The target is an acylphosphatase from Alphaproteobacteria, a small enzyme that hydrolyses acyl phosphates. Its site for the binder is a largely hydrophobic helical surface with an adjoining loop.

Target sequence: MTQIDQTQKFIMRGRFGADSFIPWMDRHARKLGLEKRIITASPERIEMAVKGPPALIDAMEMACSLGPIDIWVEDIECLPLNAMPKSDEPVGH

Starting minibinder, 74 residues: SDKAFAAEARKLTKEVEALLAGLSGMPVTQNGLKAILDHIVKFGRVNAPGNPEYQRRILKMLRDLKAITKQVLQ

Predicted starting complex, target first:
Amino acid sequence: MTQIDQTQKFIMRGRFGADSFIPWMDRHARKLGLEKRIITASPERIEMAVKGPPALIDAMEMACSLGPIDIWVEDIECLPLNAMPKSDEPVGH
Amino acid sequence: SDKAFAAEARKLTKEVEALLAGLSGMPVTQNGLKAILDHIVKFGRVNAPGNPEYQRRILKMLRDLKAITKQVLQ
């Protein structure tokens, strides 16, 4: 089965106050060869777009569900998205 | 039991590693999936002893990673 890149939006809820989660996710996405862009970020909620092969996006979701030790991920929803967001960085929180 | 968990986790880890060897032509993907495997194993070693529900969660994640790696190989 040939895997064609998809873009999915991850909606994550939890306790993300240390801001260590975003760099951690960047490292894992890079190791998987995935493109990742933050849409919104707050201490309780992160929305991001993830683009790449569907199986590797599933692997990214699995990694995010554990997260680094100082982060608590309560829930992740994944939704189809048409395209990656524009390159402008979202306003951080 | 902790012994049964360790044996099954070791078995699944070896199975994933064997599948990962088949991805030598896709080194970025291979390295990324290996990193996730290592992360799951580390979390399991730290958090699963004495915790049957966490043991079950780790084994499910290892089985899911095996399935993902098989899908990538196809």
């Amino acid at each position: 089965m040939t895997q064609i890149d998809q873009t999915q939006k991850f909606i994550m809820r939890g306790r993300f106050g240390a801001d260590s989660f975003i760099p951690w996710m960047d490292r894992h996405a890079r190791k998987l060869g995935l493109e990742k862009r933050i849409i919104t970020a707050s201490p309780e909620r992160i929305e991001m777009a993830v683009k790449g092969p569907p199986a590797l996006i599933d692997a990214m979701e699995m990694a995010c569900s554990l997260g680094p030790i100082d982060i608590w991920v309560e829930d992740i929803e994944c939704l189809p998205l048409n395209a990656m967001p524009k390159s402008d960085e979202p306003v951080g929180h | 039991s902790d012994k049964a968990f360790a044996a099954e986790a070791r078995k699944l880890t070896k199975e994933v590693e064997a599948l990962l060897a088949g991805l030598s032509g896709m080194p970025v993907t291979q390295n990324g999936l290996k990193a996730i495997l290592d992360h799951i194993v580390k979390f399991g070693r730290v958090n699963a002893p004495g915790n049957p529900e966490y043991q079950r969660r780790i084994l499910k994640m290892l089985r899911d990673l095996k399935a993902i790696t098989k899908q990538v190989l196809q």

Binder helix 2 initially lays T29, L33, I36, H39, I40 and F43 across a patch formed by target W24, L32, L56, A59, M62, A63 and L66. Helix 3 adds R57, M61, I68 and Q71 along the target helix spanning A55 to L66. All structures and changes in binding described here are computed predictions, with no measurement to confirm them. Each mutant carries substitutions in the binder and is compared with the baseline, the best design up to that point.

## Mutant 1: V28E, M61L, I68F, Q71Y

With V28E, M61L, I68F and Q71Y, the predicted affinity declines sharply. In the baseline, binder V28 grazes the target around K31, while on helix 3, M61 meets target M62 and L66, I68 meets target A55, D58 and A59, and Q71 meets target A55. The mutant has no reliable bound structure. Aromatic rings may crowd this surface, but no substitution is isolated.

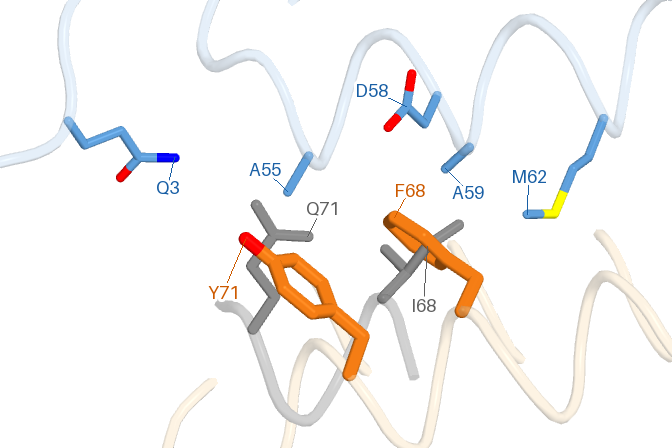
I68F and Q71Y near target Q3, A55, D58 and A59, with old side chains gray, new ones orange and target residues blue. In every panel, a dashed line is a polar contact in that particular model; some don't hold up in repeat predictions, and the text doesn't count them.

## Mutant 2: G32T

The substitution is G32T, and the binder's predicted hold is looser. G32, on helix 2, forms a backbone-to-backbone hydrogen bond with target K31. Glycine lets helices approach closely, so a branched threonine plausibly pushes them apart, although the mutant's placement is too uncertain to show this.

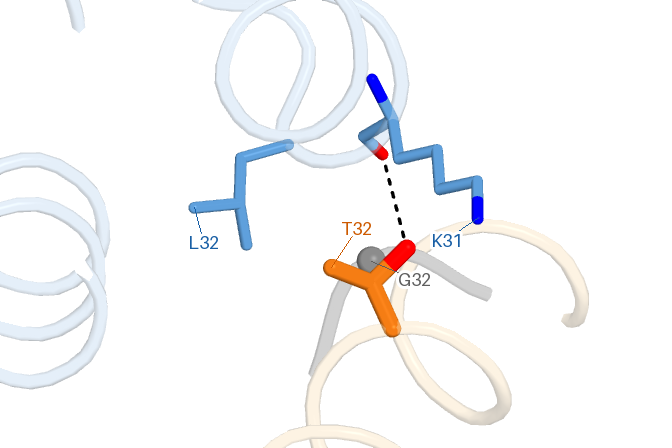
G32T beside target K31 and L32.

## Mutant 3: R57N, M61R, I68E, V72F

The mutant carrying R57N, M61R, I68E and V72F is predicted to bind far worse. On baseline helix 3, R57 hydrogen bonds to the backbone of target S65, M61 and I68 cover mostly nonpolar surface, and V72 skims target A55 and L56. No dependable complex emerges. Burying charges at 61 and 68 could be costly, though the other substitutions may contribute.

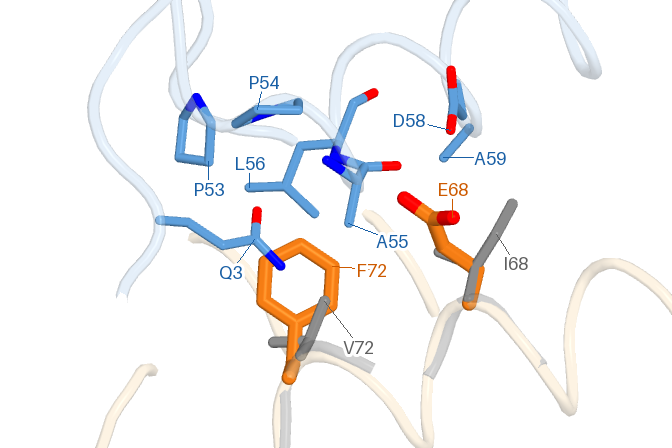
I68E and V72F, laid onto the earlier design's pose, near target A55, L56, D58 and A59.

## Mutant 4: L33E, M61R, L65V, I68L

With L33E, M61R, L65V and I68L, the modelled binder engages the target much less strongly than the baseline does. Binder L33 normally rests against target L32 and L56, while M61, L65 and I68 line the target helix around A59 and M62. The new contacts cannot be assigned. Charge on this hydrophobic face is again a plausible, unisolated cause.

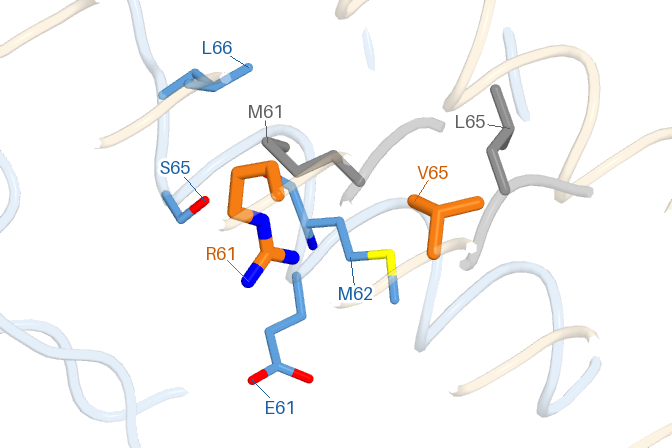
M61R and L65V near target E61, M62, S65 and L66.

## Mutant 5: G32Q

In short, the prediction for G32Q is far worse binding. A long polar side chain now sits where binder glycine approaches the backbone of target K31, and no credible docking results. Together with G32T, this suggests that position 32 has little room for a side chain.

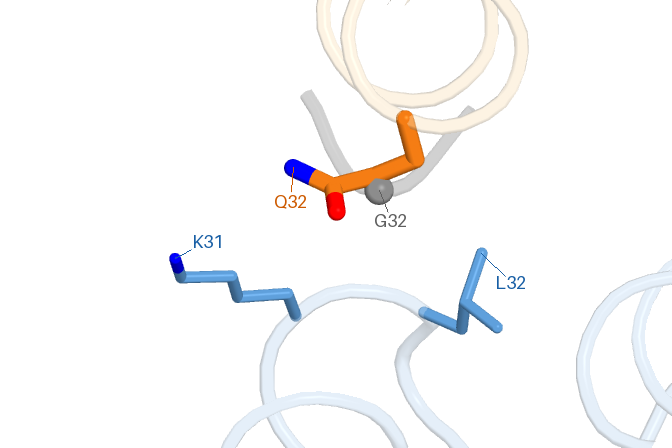
G32Q beside target K31 and L32.

## Mutant 6: V41L

For the V41L mutant, the computed affinity holds steady. Position 41 lies on binder helix 2, but neither valine nor leucine keeps a contact with the target, which probably explains the indifference. The baseline retains valine.

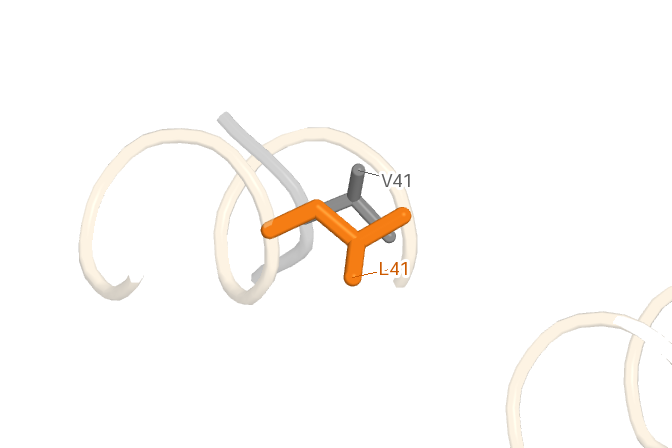
V41L, with no target residue close enough to be drawn.

## Mutant 7: R10E

The substitution R10E leaves the predicted hold neither tighter nor looser. Both side chains, on helix 1, stay clear of the interface. Binder F43 gains a contact with target I69 without evident benefit, and the charge reversal is not carried forward.

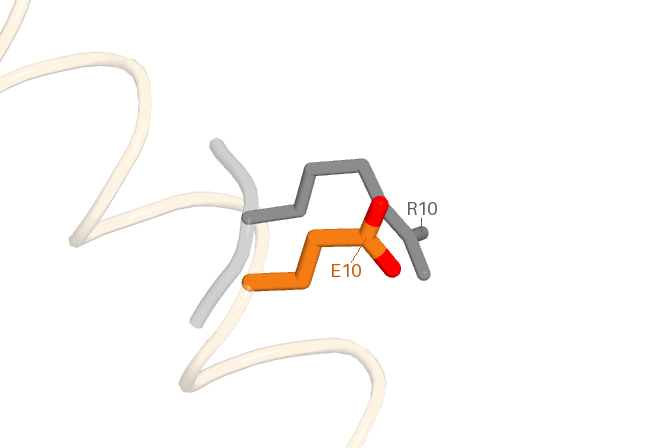
R10E, with no target residue within drawing range.

## Mutant 8: M61W

The M61W mutant is expected to bind worse. The flexible methionine on helix 3 fits against target M62 and L66, whereas the tryptophan version cannot be placed with confidence. A large, rigid indole is probably more than this space accepts.

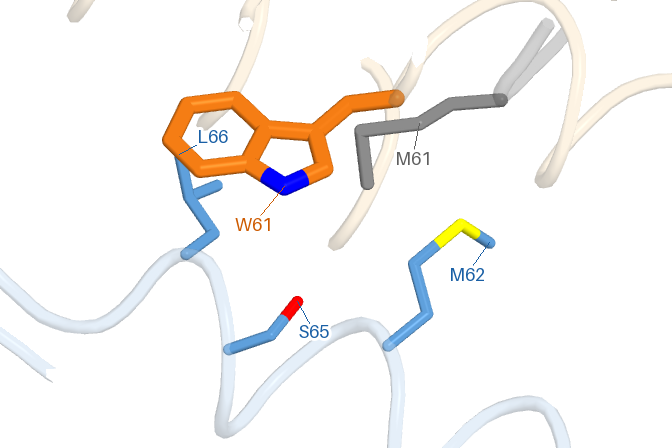
M61W against target M62, S65 and L66.

## Mutant 9: L65I

The L65I mutant is predicted to engage the target less strongly than the baseline does. Binder L65 only brushes target M62, and the mutant's bound position is unresolved, so contacts explain little. Isoleucine branches nearer the backbone and may disturb the packing of helix 3.

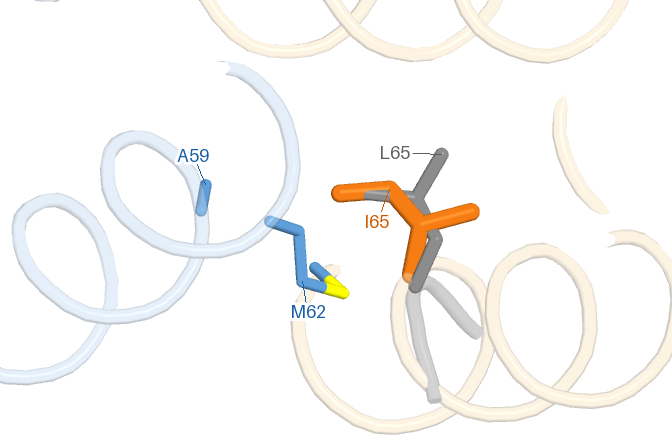
L65I near target A59 and M62.

## Mutant 10: A35M

For A35M, the prediction amounts to no change in binding. Alanine on helix 2 just reaches target K31, while methionine lies against both H28 and K31 of the target. Added contact with these polar residues apparently earns little, and the substitution is not kept.

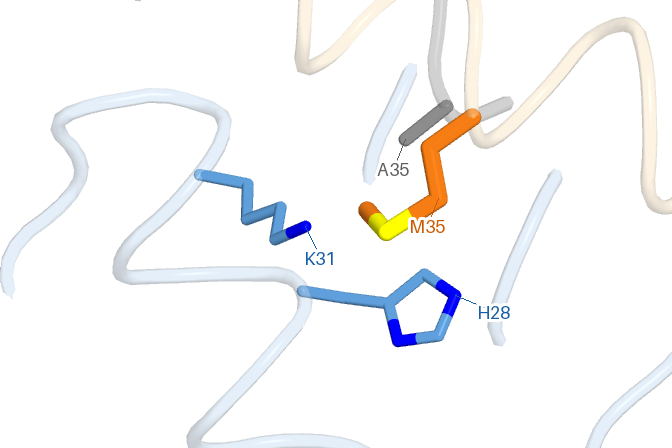
A35M alongside target H28 and K31.

## Mutant 11: Y54L, M61I, Q71Y, V72N

With Y54L, M61I, Q71Y and V72N, the modelled affinity stays about level. Binder I61 preserves the packing against target M62 and L66, and Y71 reaches target Q3 as well as A55. Binder L54 and N72 make only glancing contacts.

Elsewhere, binder F43 gains target I69, binder D64 and I68 gain target M62, and binder H39 loses target L66. Helix 3 thus tolerates some variation, but the starting design remains the baseline.

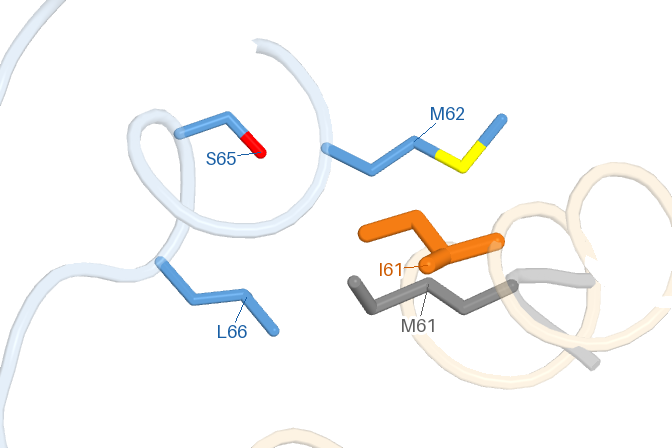
M61I against target M62, S65 and L66.

## Mutant 12: H39M

The substitution is H39M, and the predicted hold is much tighter. Histidine on helix 2 contacts target W24 and L66 and hydrogen bonds to the backbone of target G67. Methionine gives up that bond and settles against target W24, H28 and A63. Binder I36 also gains target M62, and binder V72 gains target M1.

A flexible nonpolar chain may seat the helix better in this background, outweighing the lost hydrogen bond. This mutant becomes the baseline.

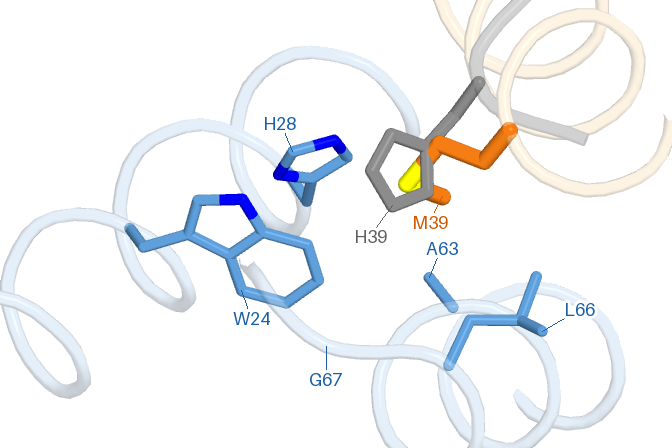
H39M among target W24, H28, A63, L66 and G67.

## Mutant 13: M39H, F43K, V46I, M61A

The mutant combining M39H, F43K, V46I and M61A is predicted to bind better, and becomes the baseline. Restored H39 recovers its bond to target G67 and contacts target W24 and P68. Where F43 simply leans on target L66, K43 hydrogen bonds to the backbone of target L66, P68 and I71 while lying along the loop. Binder I46 newly reaches target I69, and A61 still meets target M62 and L66.

Binder I40, K42 and Y54 pick up target L66, I69 and W72, respectively, while binder V72 loses target M1. Lysine's ammonium group suits exposed backbone carbonyls and may underlie the gain, but the credit belongs to the set.

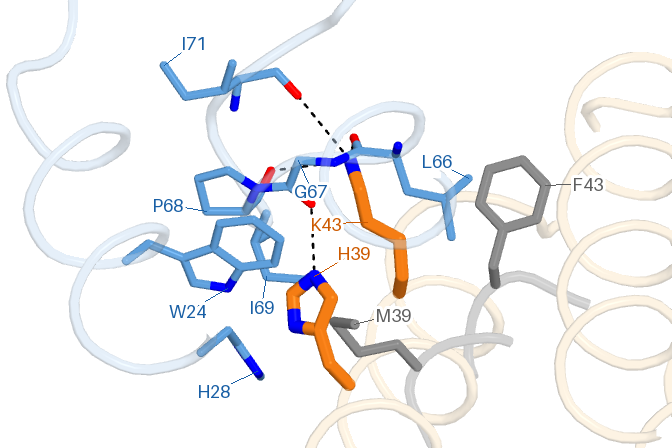
M39H and F43K with target W24, H28, L66, G67, P68, I69 and I71.

## Mutant 14: T29I, A35Q, N51V, R57Y

With T29I, A35Q, N51V and R57Y, the binder is computed to engage the target far less strongly than the baseline does. Binder I29 keeps the contact with target L56, Q35 rests on target K31, and loop residue V51 loses a faint contact with target W72. Binder R57 bonds to the backbone of target S65 and V73, whereas Y57 bonds to target S65 and lies against L66.

Binder I40 and I58 also part from target M62 and L66, respectively. Losing arginine's reach and this central packing may explain the decline, although no substitution is tested alone.

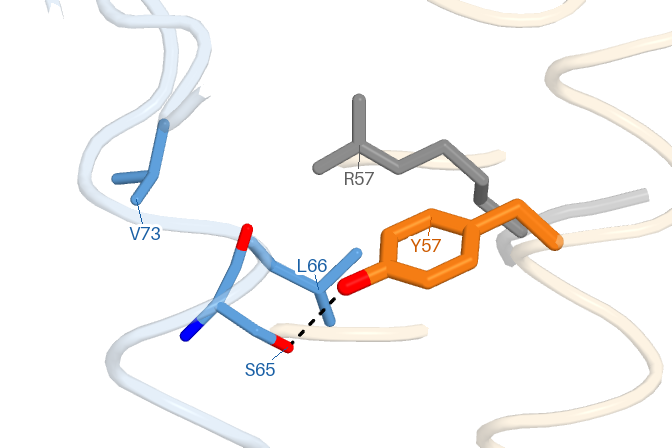
R57Y near target S65, L66 and V73.

## Mutant 15: L33R

In brief, L33R is expected to bind much worse. Leucine on helix 2 makes a hydrophobic contact with target L32, and arginine leaves no trustworthy bound arrangement. As L33E also belongs to a poorly performing mutant, this position appears unsuited to either charge.

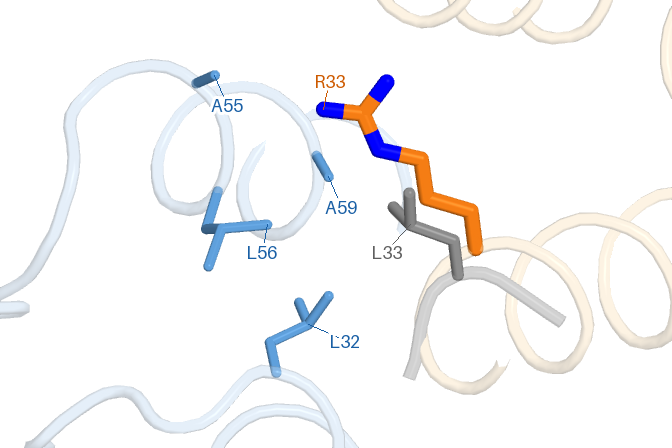
L33R facing target L32, A55, L56 and A59.

## Mutant 16: Y54M

For the Y54M mutant, the predicted affinity improves. Both side chains, on helix 3, lie against target W72, and binder R57 loses its bond to the backbone of target S65. The contacts therefore do not explain the gain, though methionine may adapt better to the indole surface. Y54M joins the baseline.

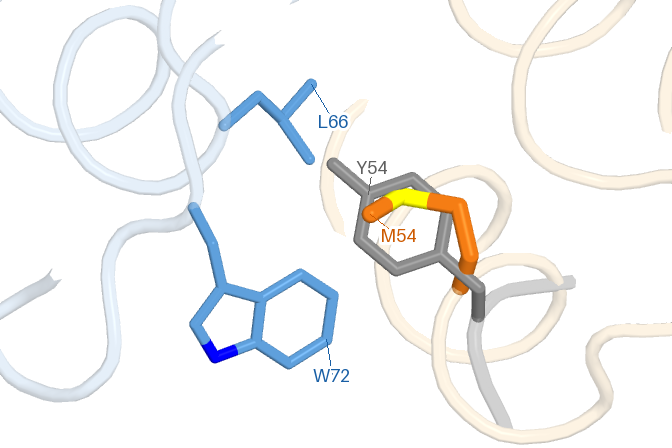
Y54M beside target L66 and W72.

## Mutant 17: A4R, N31D, H39N, I46V

The substitutions are A4R, N31D, H39N and I46V, and the modelled hold is essentially unchanged. Binder positions 4 and 31 make no lasting target contact. N39 preserves the bond to target G67 and adds one to target W24, and V46 still meets target I69. Binder A35 gains packing with target K31 as binder R57 loses it with target W72. Asparagine seems able to fill histidine's polar role, but the set is not adopted.

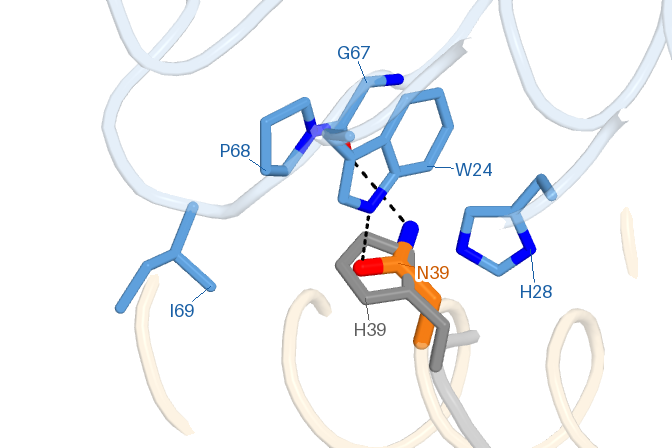
H39N among target W24, H28, G67, P68 and I69.

## Mutant 18: V28S, G32S, K43A, V72W

The mutant with V28S, G32S, K43A and V72W is predicted to bind far worse. Binder V28 and G32 lightly touch the target around K31, as V72 does around target A55, and the mutant has no well-defined placement. Alanine cannot make lysine's bonds to the target loop, and serine adds bulk at the sensitive position 32. Either could matter, but their effects cannot be separated from the others.

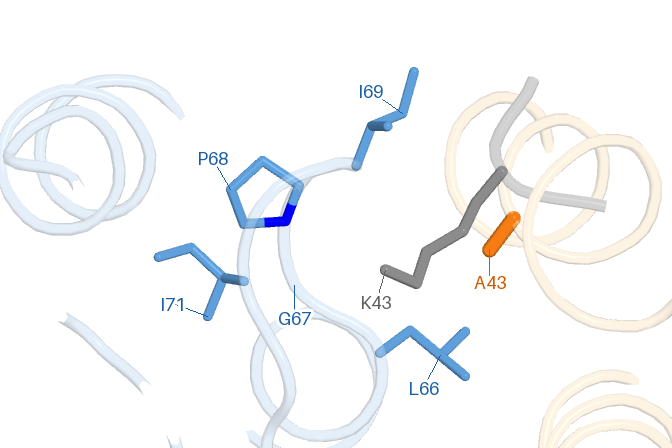
K43A beside target L66, G67, P68, I69 and I71.

## Mutant 19: M26K

The M26K mutant is expected to engage the target about as strongly as the baseline does. This binder loop position has no persistent target contact with either side chain, consistent with a neutral result. Methionine stays.

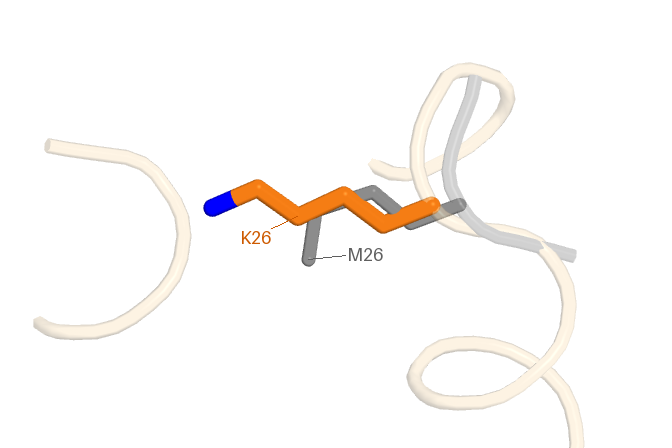
M26K, with no target residue near enough to appear.

## The best design and what the target favors

Mutant 16 is the best design overall, with a confidently modelled interface and far better predicted binding than the start. It carries F43K, V46I, Y54M and M61A, with position 39 back at histidine.

Final sequence: SDKAFAAEARKLTKEVEALLAGLSGMPVTQNGLKAILDHIVKKGRINAPGNPEMQRRILKALRDLKAITKQVLQ

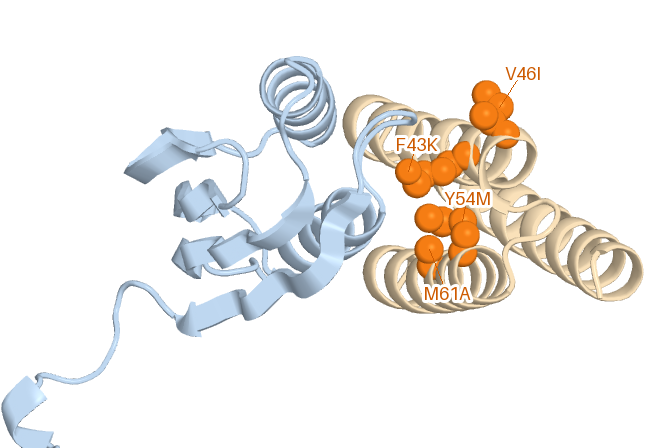
The final complex, with the target pale blue, the binder pale orange and side chains that differ from the start as orange spheres.

The predictions favor a hydrophobic center, with binder L33, I36, I40, I58, A61, L65 and I68 covering target L32, A59, M62, A63 and L66. Position 61 accommodates methionine and, in combination with other substitutions, isoleucine or alanine. Position 32 does best as glycine, probably because it lies so close to the target backbone.

Around this center, they favor side chains that hydrogen bond to the target backbone: K43 to target L66, P68 and I71, R57 to target V73, and histidine or asparagine at 39 to target G67. Methionine at 39 is a strongly favored nonpolar alternative in the starting background, but is untested alongside K43. Isoleucine or valine at 46 covers target I69, and methionine at 54 is preferred to tyrosine against target W72.

The clearest things to avoid are a side chain at 32, arginine at 33, tryptophan at 61 and isoleucine at 65. Combined substitutions also caution against charges at 61 and 68 and against replacing K43 or R57 with the residues tried. Substitutions away from the interface, at 10, 26 and 41, bring no predicted benefit.